A minibinder against the Pedomonas phage head closure protein

A leucine on one strand of the Pedomonas phage head closure protein lay at the heart of the site, among nonpolar neighbours and near a pair of arginines.

Target sequence, possibly a single domain: MTGAEFLGRMRERVTFEAFTGLDDGLGGVTRGWRRVANGWAAIEMVAVKEETVAQQHARAIRYRLVARKPPGLNPGWRVRWRNRLLGITALADVDGRPELVLLQAREETVS

Starting binder: SEEEEEIEEVIELIREYVPYTPVDEEPKTVTVSLSSGSVYKVKLRRVKKGVLVIIFSKDDEVYRVLLEEEEQ

Folding the sequences together gives this model.
Amino acid sequence: MTGAEFLGRMRERVTFEAFTGLDDGLGGVTRGWRRVANGWAAIEMVAVKEETVAQQHARAIRYRLVARKPPGLNPGWRVRWRNRLLGITALADVDGRPELVLLQAREETVS
Amino acid sequence: SEEEEEIEEVIELIREYVPYTPVDEEPKTVTVSLSSGSVYKVKLRRVKKGVLVIIFSKDDEVYRVLLEEEEQ
């Protein structure tokens, strides 16, 4: 699938969220997720591998996403999609298409 | 090990990337950033049997693999 084919498949609405520290007023930092960008993505679910944990439906679900890269994107961000939260596990720039990013992500699991 | 698990994740991502990259025309370099904070530089080069993948951490080669292609 070429970069042009990826662009034609970017039909899923997503929100990028960054995990950032906020000043708590006591010299410390509280943590919170902040919506930093919206966009369109091509999303593909990767086959789920069985693990030893009990929550089968929530664990080991992996996704591949291709999207236009929001400024400042890093693997500490997450992606919100259809009431799902997808933690980024890896990202790579798409050579020849610097405006695009390839993401590997995993739905949040309960341990 | 953590490095071995990270290398597997890099390879998994690269396997899905290679079909969409025109490495036939020229070697490519892909930077892969992981949620752990690790950054890997991955060089891809067309060779006779498929695509050679060489993974670097901090400019040191840490892994290589040949992704062989199926017969046409």

That leucine, target L102, met binder L13 and Y17 on the first helix, while binder S33 and S35 paired their backbones with target L91 and T89. All structures and binding effects below were computed rather than measured, and however plausible, they remain predictions. Every swap was made in the binder, starting from the best design so far.

Design 1. E9N, Y17H and Y20W replaced a hydrogen bond to target T89, a tyrosine bonded to the backbone of target D93 and D95, and a ring against target M1 and F6. The predicted call was no difference, and the swaps were dropped. N9 made no lasting contact, and H17 kept its packing without the hydrogen bonds. W20 spread across target F6, L7, R64, V66 and L102, perhaps offsetting those losses.

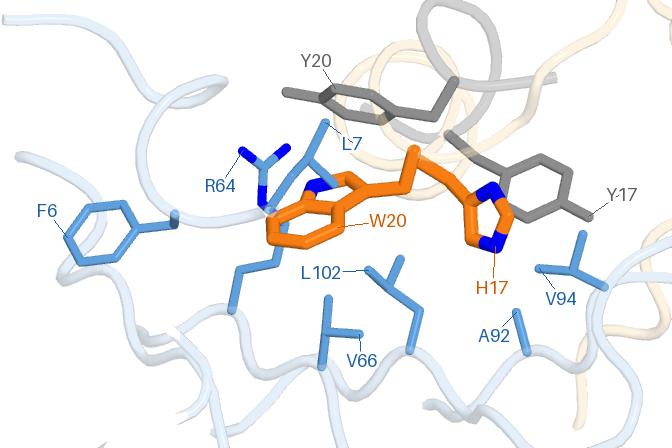
Y20W and Y17H near target F6, V94 and L102, with old side chains gray, new ones orange and target residues blue. Dashes in these pictures mark polar contacts in a single prediction; the text goes by what most predictions agree on, which may be fewer bonds.

Design 2. E12N removed a salt bridge with target R62, and Y20I replaced the ring against target M1 and F6. Once they were introduced, the binder was predicted to become much tighter, and both were kept. N12 formed a backbone hydrogen bond with target Q104, and I20 lay against target F6 and L102. A compact, branched side chain may have suited that nonpolar patch, although neither swap was tested alone.

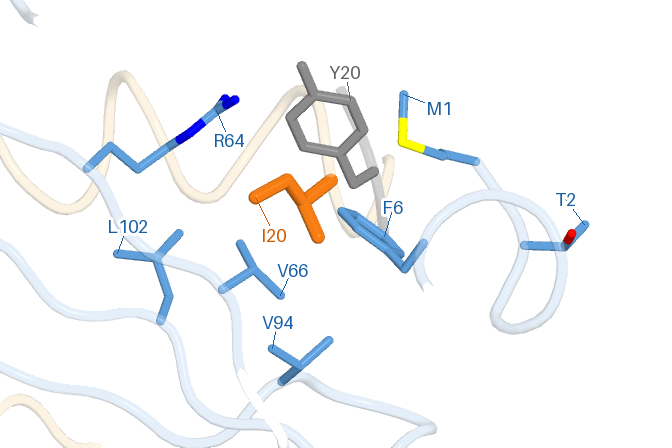
Y20I near target M1, F6 and L102.

Design 3. L13F altered the residue resting on target A90, L91, A92, L102 and Q104; P19Y and T31P altered residues with little or no contact. In simulations, the variant was predicted to bind more favorably than the best design so far, and all three were carried forward. F13 kept the leucine's partners, and P31 remained peripheral. Y19 hydrogen-bonded to the backbone of target M1 and T2 and lay against T2, G3 and R64. This added surface, and removing a proline from a helix, may both have helped.

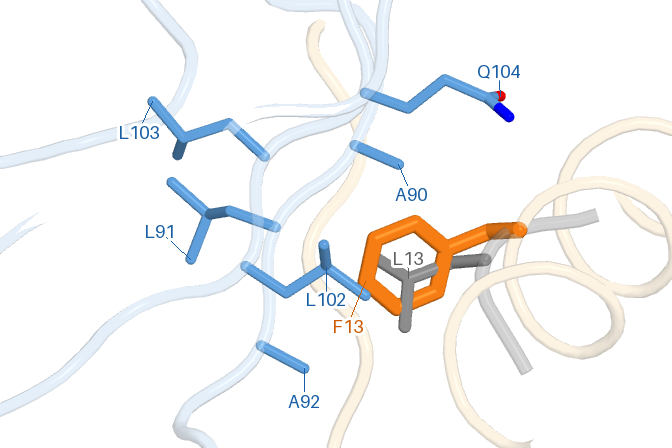
L13F near target A90, A92, L102 and Q104.

Design 4. E9L, F13D and L34V changed the residues bonded to target T89, seated on the A90–L102 patch, and touching A90, respectively. The computed call was far worse, so the swaps were discarded. No reliable binding arrangement emerged. Placing a charged aspartate on a largely nonpolar patch was a plausible cause.

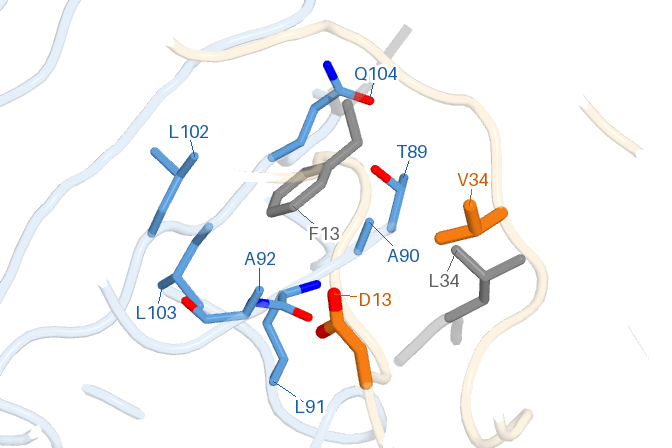
F13D and L34V, overlaid on the earlier design's pose, near target A90, A92 and L102.

Design 5. E9S, E16R and Y17L replaced the partner of target T89, a salt bridge with target R64, and the tyrosine bonded to target D93 and D95. With these, the modelled binder became much weaker and was set aside. Its position on the target was uncertain. R16 could have repelled target R64, and a leucine side chain cannot form hydrogen bonds.

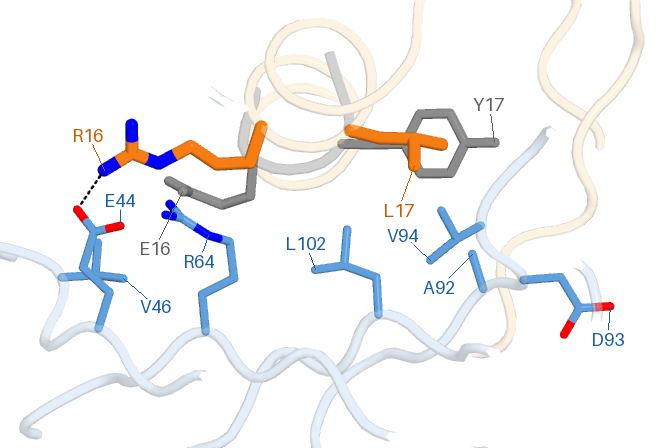
Y17L and E16R near target R64, D93 and L102.

Design 6. F13M, Y19K and I20Y altered the residues on target A90–A92, the target's N-terminus, and target F6, L7 and L102. The variant was predicted to bind far less favorably and was not kept. M13 retained most partners, but K19 only grazed target M1. Y20 bonded to target R64 and lost L7. Losing the ring at 19 and reversing the earlier swap at 20 probably both counted.

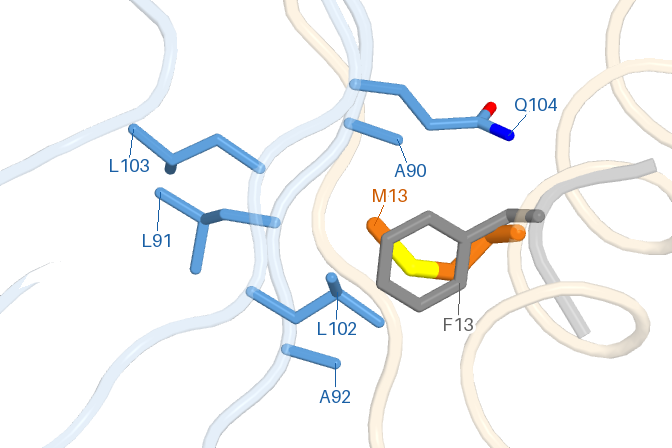
F13M near target A90, L102 and L103.

Design 7. E16I, Y17V and Y19T removed the salt bridge with target R64 and the tyrosines bonded to target D93 and D95 and to M1 and T2. The predicted call was far worse, and none was retained. The binder found no convincing placement. The short replacements probably could not span the tyrosines' reach, and three β-branched residues may have strained the helix.

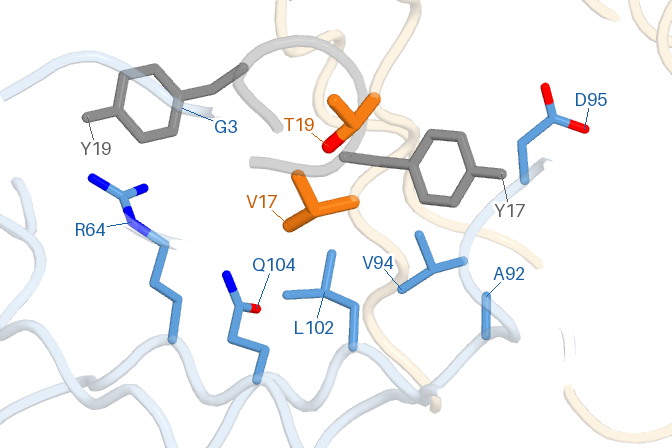
Y19T and Y17V, overlaid on the earlier design's pose, near target G3, D95 and L102.

Design 8. E16L replaced the glutamate touching target V46 and R64, and I20Q the isoleucine on target F6, L7 and L102. Once both were introduced, predicted binding became much weaker, and they were dropped. L16 lay against target V46, R64 and Q104. Q20 lost target L7 and L102, and binder Y17 lost its hydrogen bonds. A polar amide seemed poorly matched to the nonpolar patch.

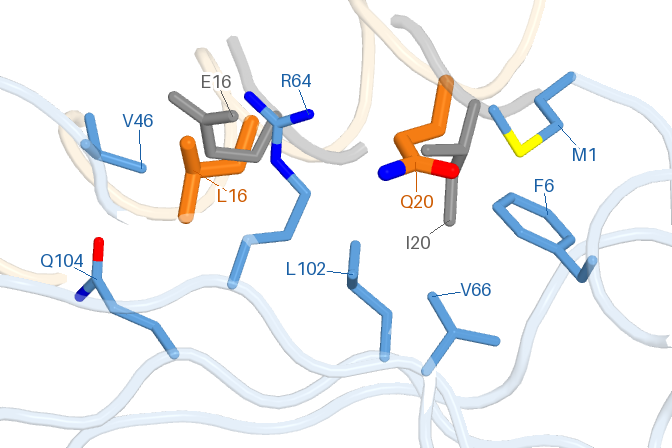
I20Q and E16L near target F6, V46, R64 and L102.

Design 9. E16S shortened the residue salt-bridged to target R64, and E25K reversed a loop charge without steady target contact. In simulations of the complex, this variant was predicted to bind more favorably, and it became the best design so far. S16 hydrogen-bonded to target R64 and Q104, while K25 remained out of contact. A small hydroxyl bridging both residues was the likelier explanation, though an indirect effect of K25 could not be excluded.

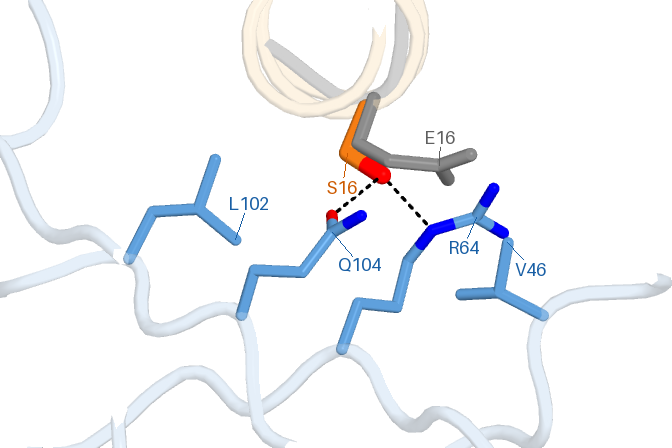
E16S near target V46, R64 and Q104.

Design 10. F13Y added a hydroxyl to the ring on target A90–A92, and S16G removed the side chain bonded to target R64 and Q104. The computed call was worse, and neither was kept. Y13 gained hydrogen bonds to the backbone of target A92 and L102, but G16 made only faint contact. The lost serine bonds, glycine's flexibility or the cost of burying a hydroxyl may have outweighed that gain.

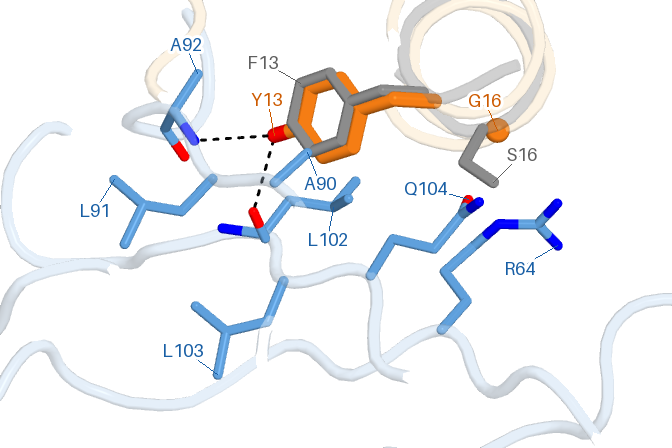
F13Y and S16G near target R64, A92, L102 and Q104.

Design 11. R15S changed a residue without lasting contact, Y17G the one on target D95 and L102, and S35G the one on target P75 and T89. With these swaps, the modelled binder became much weaker and was discarded. It shifted on the target, with G17 scarcely reaching R64 and G35 keeping only its backbone bond to T89. The tyrosine had probably helped position the helix.

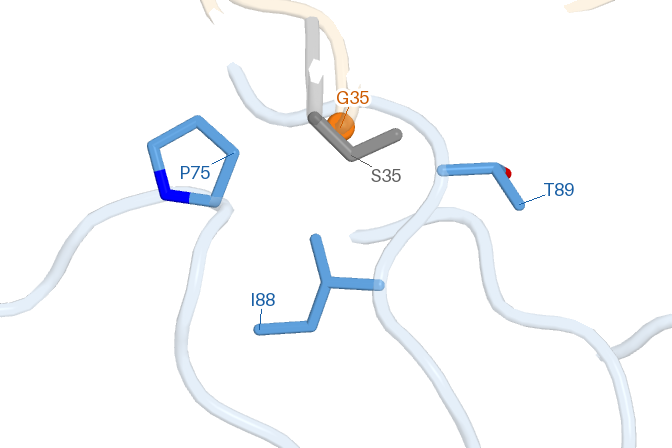
S35G near target P75, I88 and T89.

Design 12. F13Q replaced the ring on target A90–A92 and L102, and K28Y a lysine salt-bridged to target D95. The variant's computed binding was far less favorable, and it was dropped. No dependable complex was obtained. As in design 4, a polar residue at 13 was suspect, although the missing salt bridge could also have mattered.

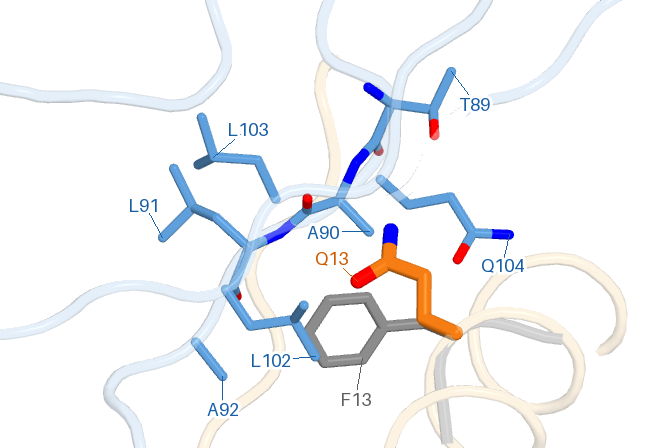
F13Q, overlaid on the earlier design's pose, near target A90, A92 and L102.

Design 13. F13M again replaced that ring, and P31T restored the original residue at the fringe of target L91 and A92. The predicted call was no difference, so design 9 stood. M13 kept all the ring's partners and added target L103, while T31 stayed marginal. Nonpolar bulk apparently sufficed at 13, suggesting that design 6 had suffered from its other swaps.

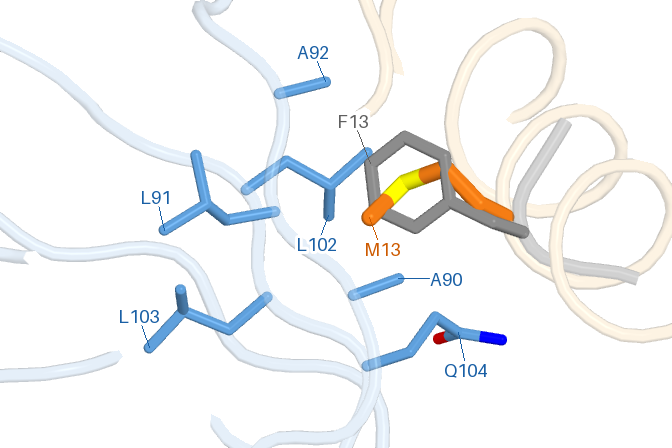
F13M near target A92, L102 and L103.

Design 14. E9T changed the partner of target R62 and T89, and S33Y the strand residue on target P75 and L91. Once they were introduced, the binder was predicted to be neither tighter nor weaker, and they were not adopted. T9 nearly lost contact, while Y33 lost target P75 but kept the backbone bond to L91. Neither original side chain appeared essential.

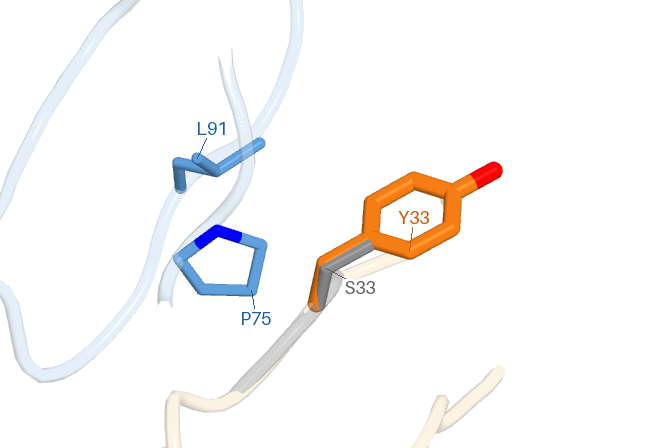
S33Y near target P75 and L91.

Design 15. N12W, F13M and L34F altered residues grazing target Q104, covering target A90–A92, and touching target A90. In simulations, the variant was predicted to bind less favorably and was set aside. W12 reached target V46, K49 and R62, but M13 lost A92. F34 stayed on target A90, while binder S35 lost its backbone bond to target T89. The added bulk may have disturbed strand pairing.

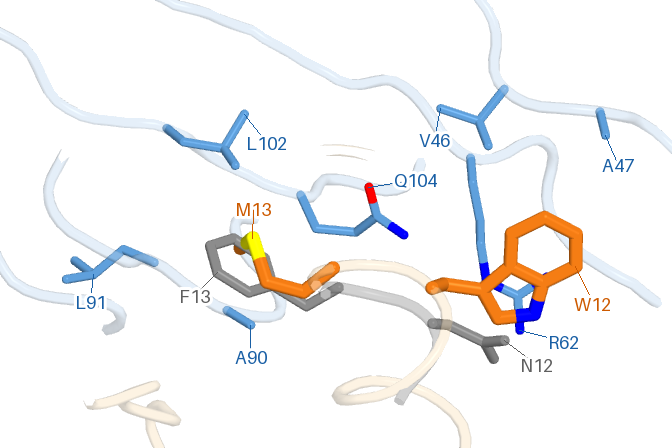
F13M and N12W near target V46, R62, A90 and L102.

Design 16. Y19R replaced the ring against the target's N-terminus, F6 and R64, and S35L the serine on target P75 and T89. The computed call was far worse, and both were dropped. L35 preserved the serine's contacts. R19 made a backbone bond with target G3 but lost the ring's packing and approached the positive R64, making it the likelier cause.

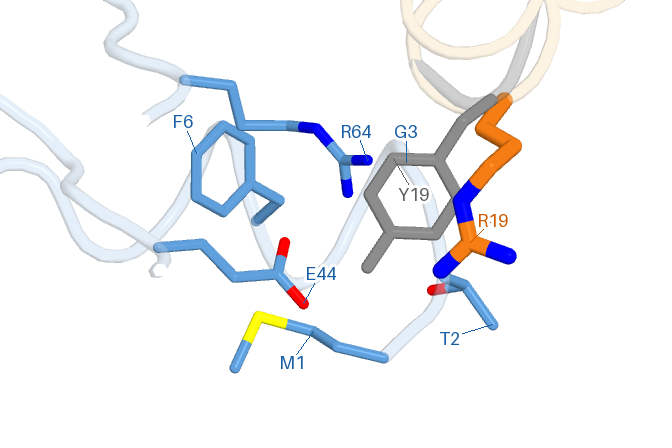
Y19R near target M1, G3, F6 and R64.

Design 9 was the best overall, combining E12N, L13F, E16S, P19Y, Y20I, E25K and T31P. Its interface was modelled confidently, and it was predicted to bind far better than the starting binder.

Final binder: SEEEEEIEEVINFIRSYVYITPVDKEPKTVPVSLSSGSVYKVKLRRVKKGVLVIIFSKDDEVYRVLLEEEEQ

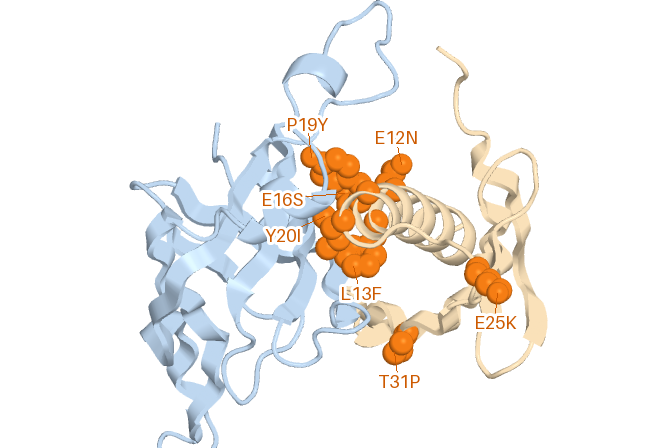
The final complex, with the target pale blue, the binder pale orange and side chains differing from the start as orange spheres.

Although the swaps always came in groups, the predictions favored a consistent set of helix side chains. These were phenylalanine or methionine at 13 for target A90–A92 and L102, serine at 16 for target R64 and Q104, and isoleucine at 20 for target F6, L7 and L102. They also favored tyrosine at 17, reaching target D95 and L102, and at 19, covering the target's N-terminus. Binder 33 and 35 supplied backbone pairing with target L91 and T89, and K28 a salt bridge with target D95. The predictions argued against designs with aspartate or glutamine at 13, glutamine at 20, small or aliphatic residues at 17, or positive charges at 16 or 19 near target R64.